User: What surface of the target does this nanobody cover?

Reply: It covers a mostly helical face, with adjoining loops, of an AraC family transcriptional regulator from Prevotellaceae. The structures and binding effects discussed here all come from computation, and none is measured.

User: Here are the sequences, numbered sequentially along each chain rather than by an antibody scheme.

Target: MEKDSNEKKAPAYLTKISSETFDKLKEQLLQLMVVEKKYRDRHFTAKKLAEALHTNTRYVSIVLNVRYHLNYSQFVNRLRIEEAMALLADKRYAGLRMDEISDMVGFANRQSFYRAFQLYTGVTPRQYQANYIQP

Starting binder, our initial reference: QVQLVESGGGLVQPGGSLRLSCAASGFTFRFSVMSWVRQAPGEGFEWVSSIGVGGNTYDGDSAKGRFTTSRDDAKNTLYLQMSNLQPEDTGVYYCATGGSFGIPELFKSWGQGTQVTVSS

Predicted complex (target, then binder):
């Protein structure tokens, strides 16, 4: 028999929301964060996301934890790093400083950008860029 | 064009082991974050693991303690060594790249997948 909808079984505290509600919130969350790129706004908090989805931060946390095993900051930072990787590989942006790339993708400062980038890719932004800009 | 071709799937008894391979071409493999994703029958995609450019591995809950992800950059090949397989591990296993690990909806390129069936 299928598990709860098309997700693996949720922890006991999460069984109080329907699979239909969960899937709807997930799709709306991805629309805002991935398609509309709200991660670029460093002031776009979990609370603002919940408000935009007409729900609460608990339900936002449930979706992120159950589907992705991430908290809000981790989820947002992964989206930011994915875009940063694309910018660093693009010769059109080769003249930008690391703090400018950091700001474009929504990090508050260069140190947070470097820390997240290394955590998620295993290399520094400069090491990553060197693979695409220099022979 | 990006190509990802998985192999090594098959039928195995509970407690058994399999090693999956993903042959990659059409992009610079050594500069890419590579991921394994699986889909059980009638289920959505579940992120299994990723391996970064620097060789760091990142495991989803299903992989911790049982699966080991590795890469051979000279051969453009991604590997998944699976051990102590259980019926719940049954599904199609995909190799993917081009997105943020842990978020399968973002992966840009996927292989065709290889079937893993764990049954007594």
């Amino acid at each position: 028999m299928e598990k709860d909808s098309n997700e693996k079984k949720a922890p006991a505290y999460l069984t109080k929301i329907s699979s239909e509600t969960f899937d709807k919130l997930k799709e709306q969350l991805l629309q805002l964060m991935v398609v509309e790129k709200k991660y670029r706004d460093r002031h776009f908090t979990a609370k603002k996301l919940a408000e935009a989805l007409h729900t609460n931060t608990r339900y936002v946390s449930i979706v992120l934890n159950v589907r992705y095993h991430l908290n809000y900051s981790q989820f947002v930072n992964r989206l930011r790093i994915e875009e940063a990787m694309a910018l660093l590989a693009d010769k059109r942006y080769a003249g930008l400083r690391m703090d400018e790339i950091s700001d474009m993708v929504g990090f508050a400062n260069r140190q947070s950008f470097y820390r997240a980038f290394q955590l998620y890719t295993g290399v520094t932004p400069r090491q990553y860029q060197a693979n695409y800009i220099q022979p | 064009q990006v190509q990802l071709v998985e192999s090594g799937g098959g039928l195995v008894q509970p407690g058994g082991s399999l090693r999956l391979s993903c042959a990659a071409s059409g992009f610079t493999f050594r500069f890419s974050v590579m991921s394994w994703v699986r889909q059980a029958p009638g289920e959505g995609f579940e992120w299994v693991s990723s391996i970064g450019v620097g060789g760091n591995t990142y495991d989803g809950d299903s992989a911790k303690g049982r699966f080991t992800t590795s890469r051979d950059d000279a051969k453009n090949t991604l590997y998944l060594q699976m051990s102590n397989l259980q019926p719940e591990d049954t599904g199609v296993y995909y190799c993917a790249t081009g997105g943020s690990f842990g978020i399968p909806e973002l992966f840009k390129s996927w292989g065709q997948g290889t079937q893993v069936t764990v049954s007594s």

If I change the binder's N to Y at position 56 and I to M at position 103, does predicted binding go down?

Reply: Yes, it drops. In the reference, N56 in CDR2 grazes the target's Q118 and G122, while I103 in CDR3 rests against its hydrophobic Y68, L70 and F75. The candidate has no reliable pose, and either change could be responsible.

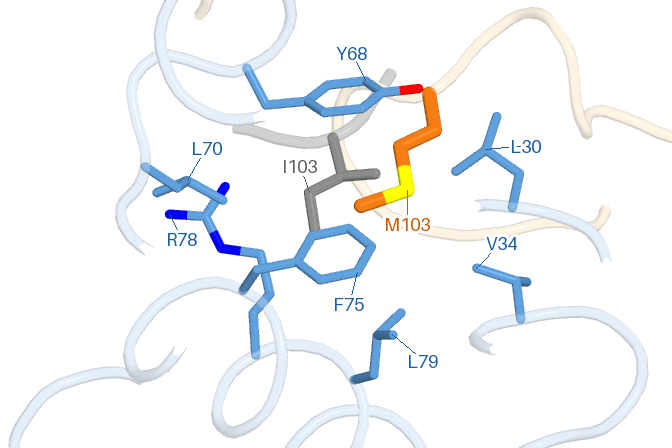
I to M at position 103 near target Y68, L70 and F75, with the old side chain gray, the new one orange and target residues blue. These views use one predicted model apiece and draw its polar contacts as dashes; only those that persist from model to model count as bonds in the text.

User: How does predicted binding shift, if at all, with P to D at position 104 and E to M at position 105?

Reply: It shifts sharply downward. Both sit in CDR3 against the target's Y68. E105 also hydrogen-bonds to that tyrosine, touches target L30 and forms salt bridges with target K26 and R67. The candidate cannot be placed confidently. Methionine cannot make salt bridges, and losing proline may loosen the loop, but the effects are not separable.

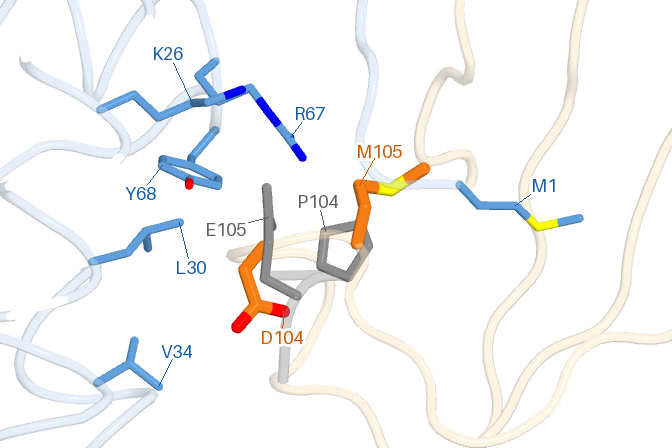
P to D at position 104 and E to M at position 105, near target K26, R67 and Y68.

User: Suppose someone swaps F to E at position 101. Is that a predicted upgrade?

Reply: No, a downgrade. F101 in CDR3 lies against the target's R78 and Y120, and its backbone hydrogen-bonds to R78. Glutamate yields no dependable pose, suggesting that a negative charge near this arginine cannot replace the ring's packing.

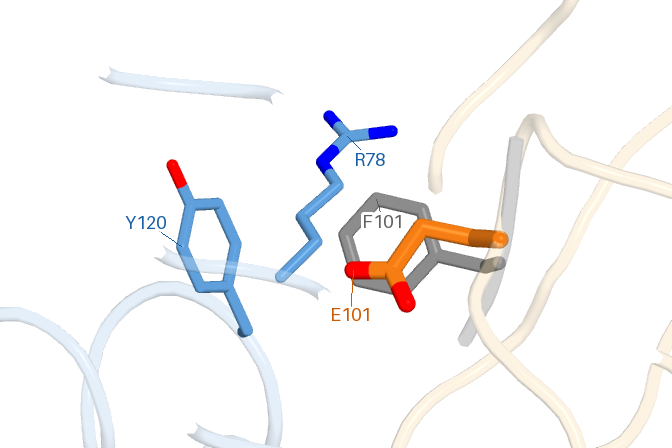
F to E at position 101, beside target R78 and Y120.

User: Does E to S at position 105 alone enhance predicted affinity over the reference?

Reply: No, it diminishes it. The binder adopts a different pose, in which S105 has no consistent contact with the target. Serine is short and neutral, so the glutamate's salt bridges and hydrogen bond probably help hold the original orientation.

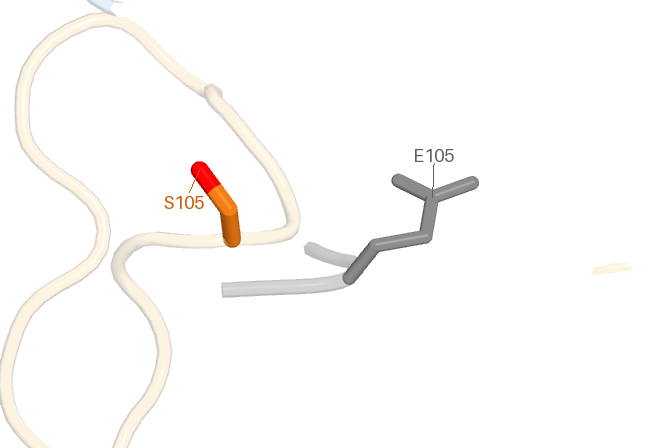
E to S at position 105, with the old binder laid onto the new pose and no target residue close enough to draw.

User: What do F to W at position 101 and E to G at position 105 do to the modelled strength of the complex?

Reply: They weaken it greatly, leaving no trustworthy pose. Tryptophan puts a larger ring where F101 meets the target's R78 and Y120, while glycine removes the side chain that reaches its K26 and R67. Since replacing E105 alone is already costly, tryptophan cannot be judged separately.

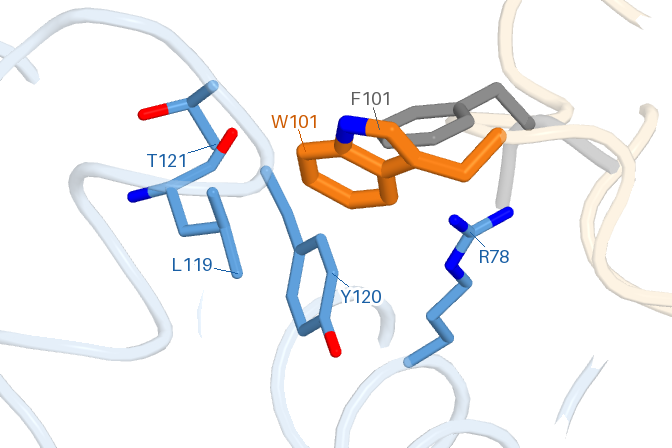
F to W at position 101 near target R78 and Y120, with the candidate laid onto the reference pose.

User: With G to I at position 102 and E to S at position 105, would one anticipate lower predicted affinity than the reference has?

Reply: Yes, the predicted affinity is lower. G102 in CDR3 only brushes the target's Y68 and R78, and the candidate's placement is uncertain. Isoleucine might restrict the loop, but all this shows is that it does not rescue the serine change.

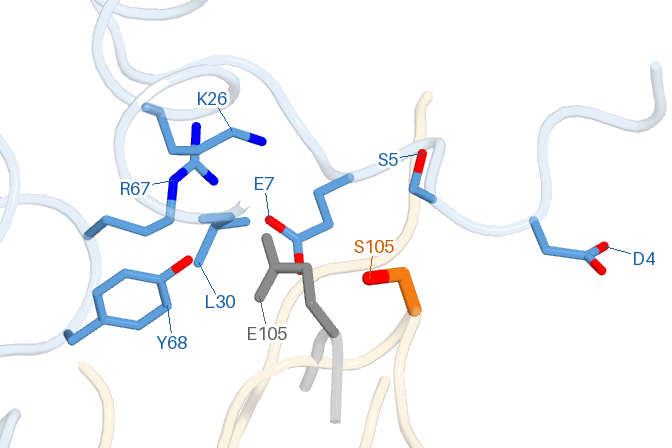
E to S at position 105, near target K26, R67 and Y68.

User: So if I introduce F to L at position 31 and Y to I at position 58, does computed binding go down?

Reply: No, it goes up, and this candidate becomes the reference. L31 in CDR1 keeps the phenylalanine's packing on the target's N131 and Y132. I58 in CDR2 still touches target Y120 but loses the tyrosine's packing and hydrogen bond with target L119. Elsewhere, binder R30 gains a hydrogen bond to target N131, and binder D61 loses one to target H69. Smaller side chains may seat better, though neither change can be credited alone.

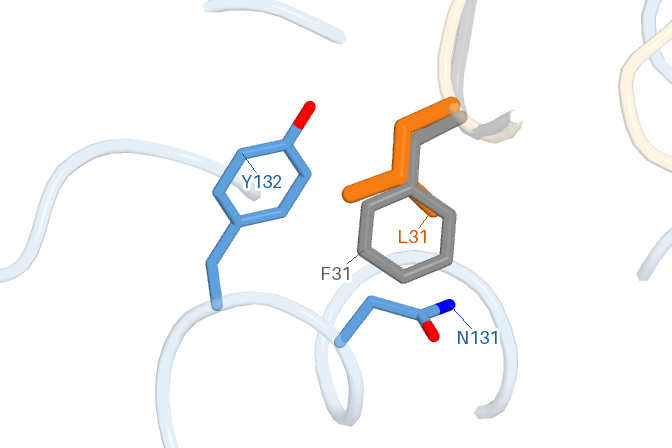
F to L at position 31, beside target N131 and Y132.

User: How does predicted binding shift with G to Y at position 98?

Reply: It shifts downward. G98 in CDR3 has no lasting target contact, and tyrosine only skims the target's E82. The contacts don't explain the loss, though the loop may need glycine's flexibility.

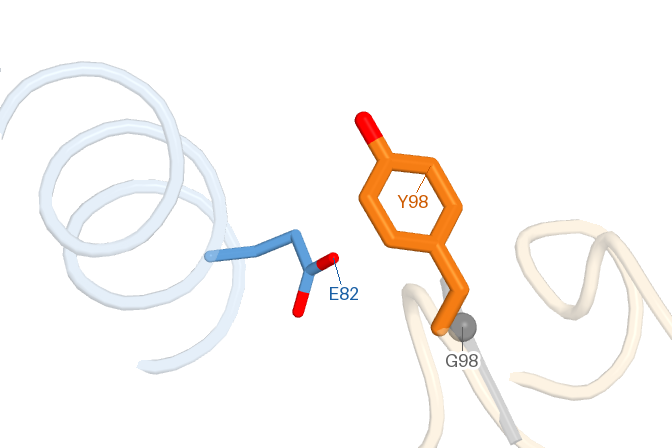
G to Y at position 98, beside target E82.

User: Suppose someone swaps L to Y at position 31 and N to R at position 56. Is that a predicted upgrade?

Reply: No, a large downgrade. Y31 still meets the target's N131 and Y132, but binder R30 loses its hydrogen bond to N131. In this reference, N56 hydrogen-bonds to the backbone of target L119 and touches target G122, whereas R56 merely leans on L119. The two lost bonds may explain the drop, with the blame unresolved between the changes.

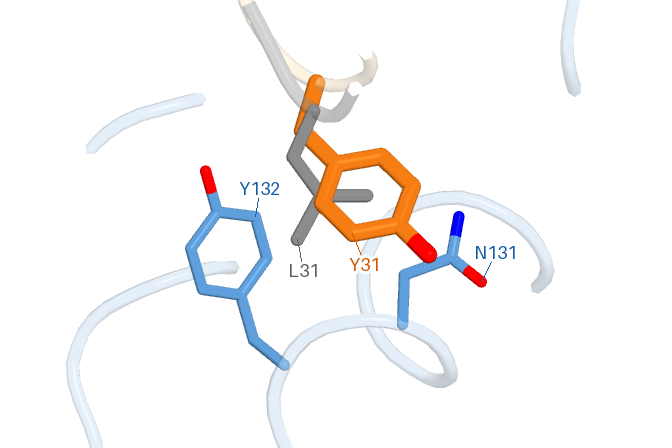
L to Y at position 31, beside target N131 and Y132.

User: Do G to S at position 54 and I to H at position 58 enhance predicted affinity?

Reply: Yes, it is enhanced, making this the new reference. S54 in CDR2 keeps the glycine's backbone hydrogen bond with the target's T121, and adds packing and a hydrogen bond to the backbone of its G122. Where I58 only touched target Y120, H58 packs against both L119 and Y120 and hydrogen-bonds to their backbone. Binder D61 also regains its bond to target H69. Exposed backbone seems to suit these polar side chains, though their shares of the gain are unknown.

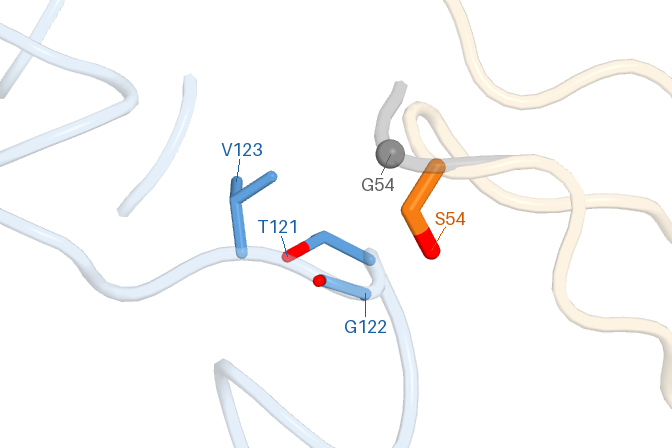
G to S at position 54, beside target T121, G122 and V123.

User: What does I to K at position 103 do to the modelled strength of the complex?

Reply: It weakens it severely. I103 nestles against the target's Y68 and F75, and with lysine no credible pose emerges. Burying a charge in this hydrophobic patch is probably costly.

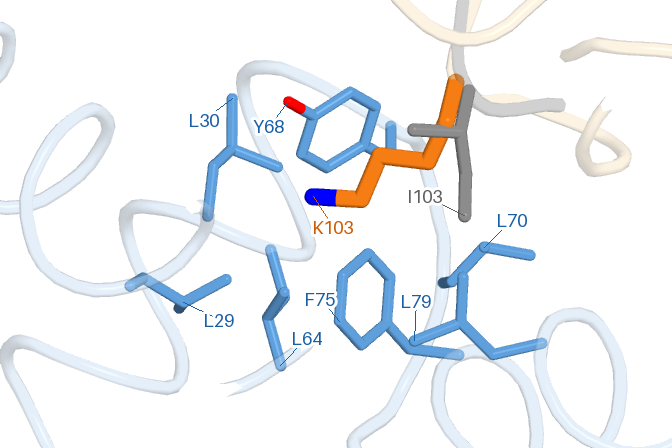
I to K at position 103 near target Y68, L70 and F75, with the candidate laid onto the reference pose.

User: Is the candidate with V to Y at position 53 and E to Y at position 105 expected to bind less well than the reference?

Reply: Yes, it is predicted to bind much less well, and it has no settled pose. V53 in CDR2 pairs backbone to backbone with the target's T121 and touches its Y128. A ring might crowd that spot, but the candidate also gives up E105's charge, which could account for much of the loss.

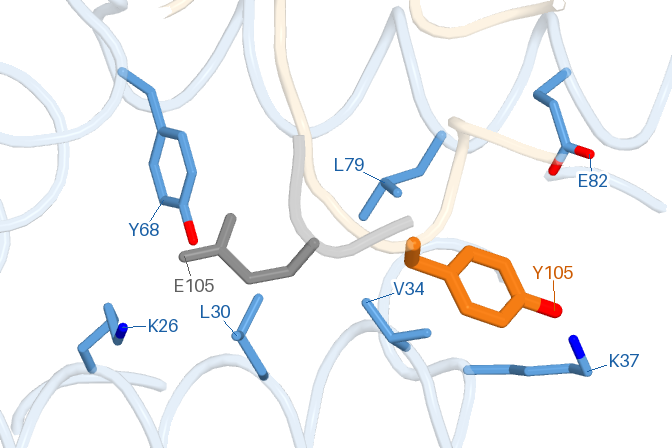
E to Y at position 105 near target K26, L30 and Y68, with the candidate laid onto the reference pose.

User: If I introduce F to Y at position 101, does predicted binding go down?

Reply: No, it holds about steady, and the reference stays. Y101 keeps the packing on the target's R78 and Y120 and the backbone bond to R78. Binder V33, V53 and G99 gain contacts around target Y120 and T121, while binder H58 and D61 each lose one. The ring seems to be what matters, with no net benefit from the hydroxyl.

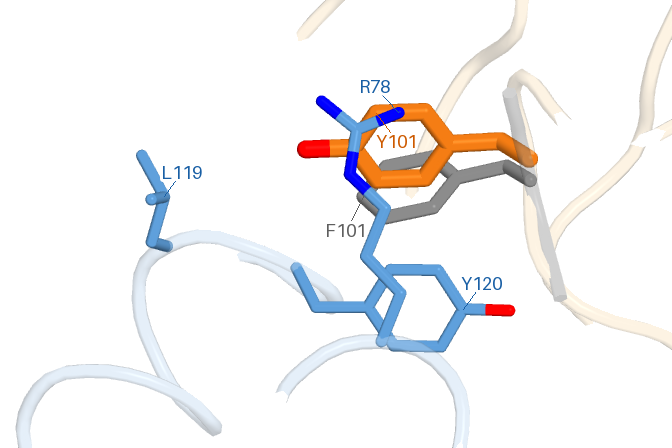
F to Y at position 101, beside target R78, L119 and Y120.

User: How does computed binding shift with V to I at position 33?

Reply: It shifts upward, so this candidate becomes the reference. V33 in CDR1 touches the target's M85, and isoleucine keeps that contact while also reaching its T121. The extra carbon probably fills a small gap.

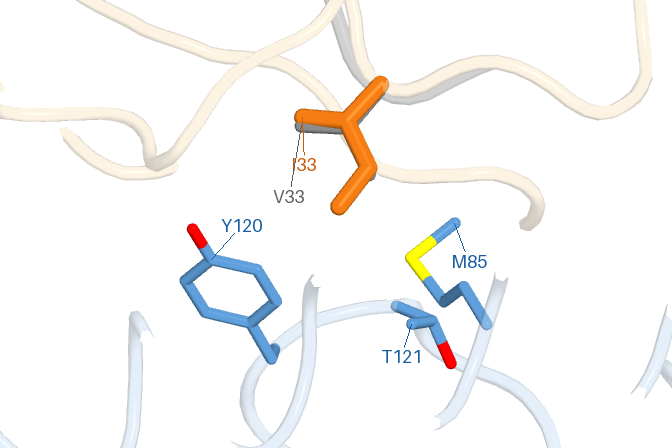
V to I at position 33, beside target M85, Y120 and T121.

User: Suppose someone swaps K to L at position 108. Is that a predicted upgrade?

Reply: No, a downgrade. K108 in CDR3 has a glancing contact with the target's E82, and leucine makes no persistent contact. A loose attraction between opposite charges may be lost, though so faint a contact is thin evidence.

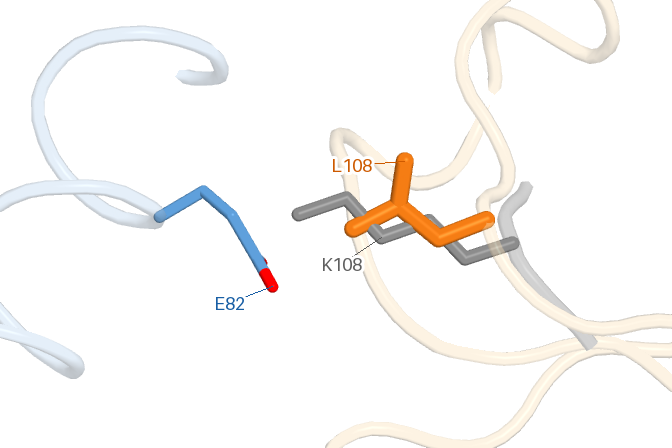
K to L at position 108, beside target E82.

User: Which design comes out best overall?

Reply: The one carrying F to L at position 31, V to I at position 33, G to S at position 54 and Y to H at position 58, by way of I. It is predicted to bind far better than the start, with a confidently modelled interface.

Final binder: QVQLVESGGGLVQPGGSLRLSCAASGFTFRLSIMSWVRQAPGEGFEWVSSIGVSGNTHDGDSAKGRFTTSRDDAKNTLYLQMSNLQPEDTGVYYCATGGSFGIPELFKSWGQGTQVTVSS

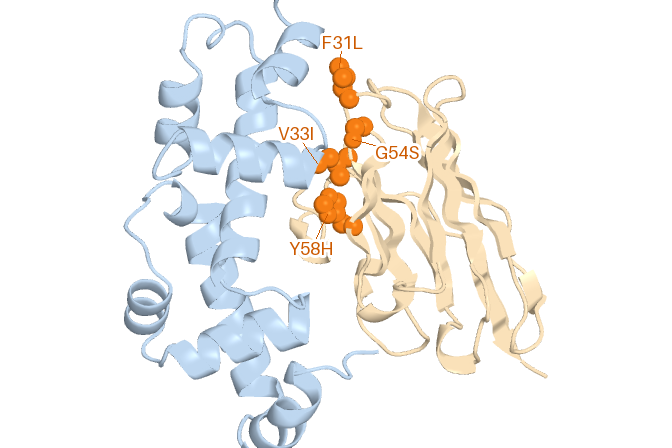
The whole final complex, with the target pale blue, the binder pale orange and side chains that differ from the start as orange spheres.

User: What does this target want from a binder?

Reply: In CDR3, the predictions favor keeping glutamate at 105 for the target's K26, R67 and Y68, hydrophobic isoleucine at 103 for its Y68 and F75, and phenylalanine or tyrosine at 101 for its R78 and Y120.

In CDR1, they favor isoleucine at 33 against target M85 and T121. In CDR2, they favor compact hydrogen-bonding side chains, S54, N56 and H58, along the target's backbone from L119 to G122. Support for those three, and for binder L31 against target N131 and Y132, comes only from paired changes.

They argue against replacing the binder's E105 with a neutral residue, putting glutamate at 101 or lysine at 103, placing a bulky ring at 98, or trading K108 for leucine.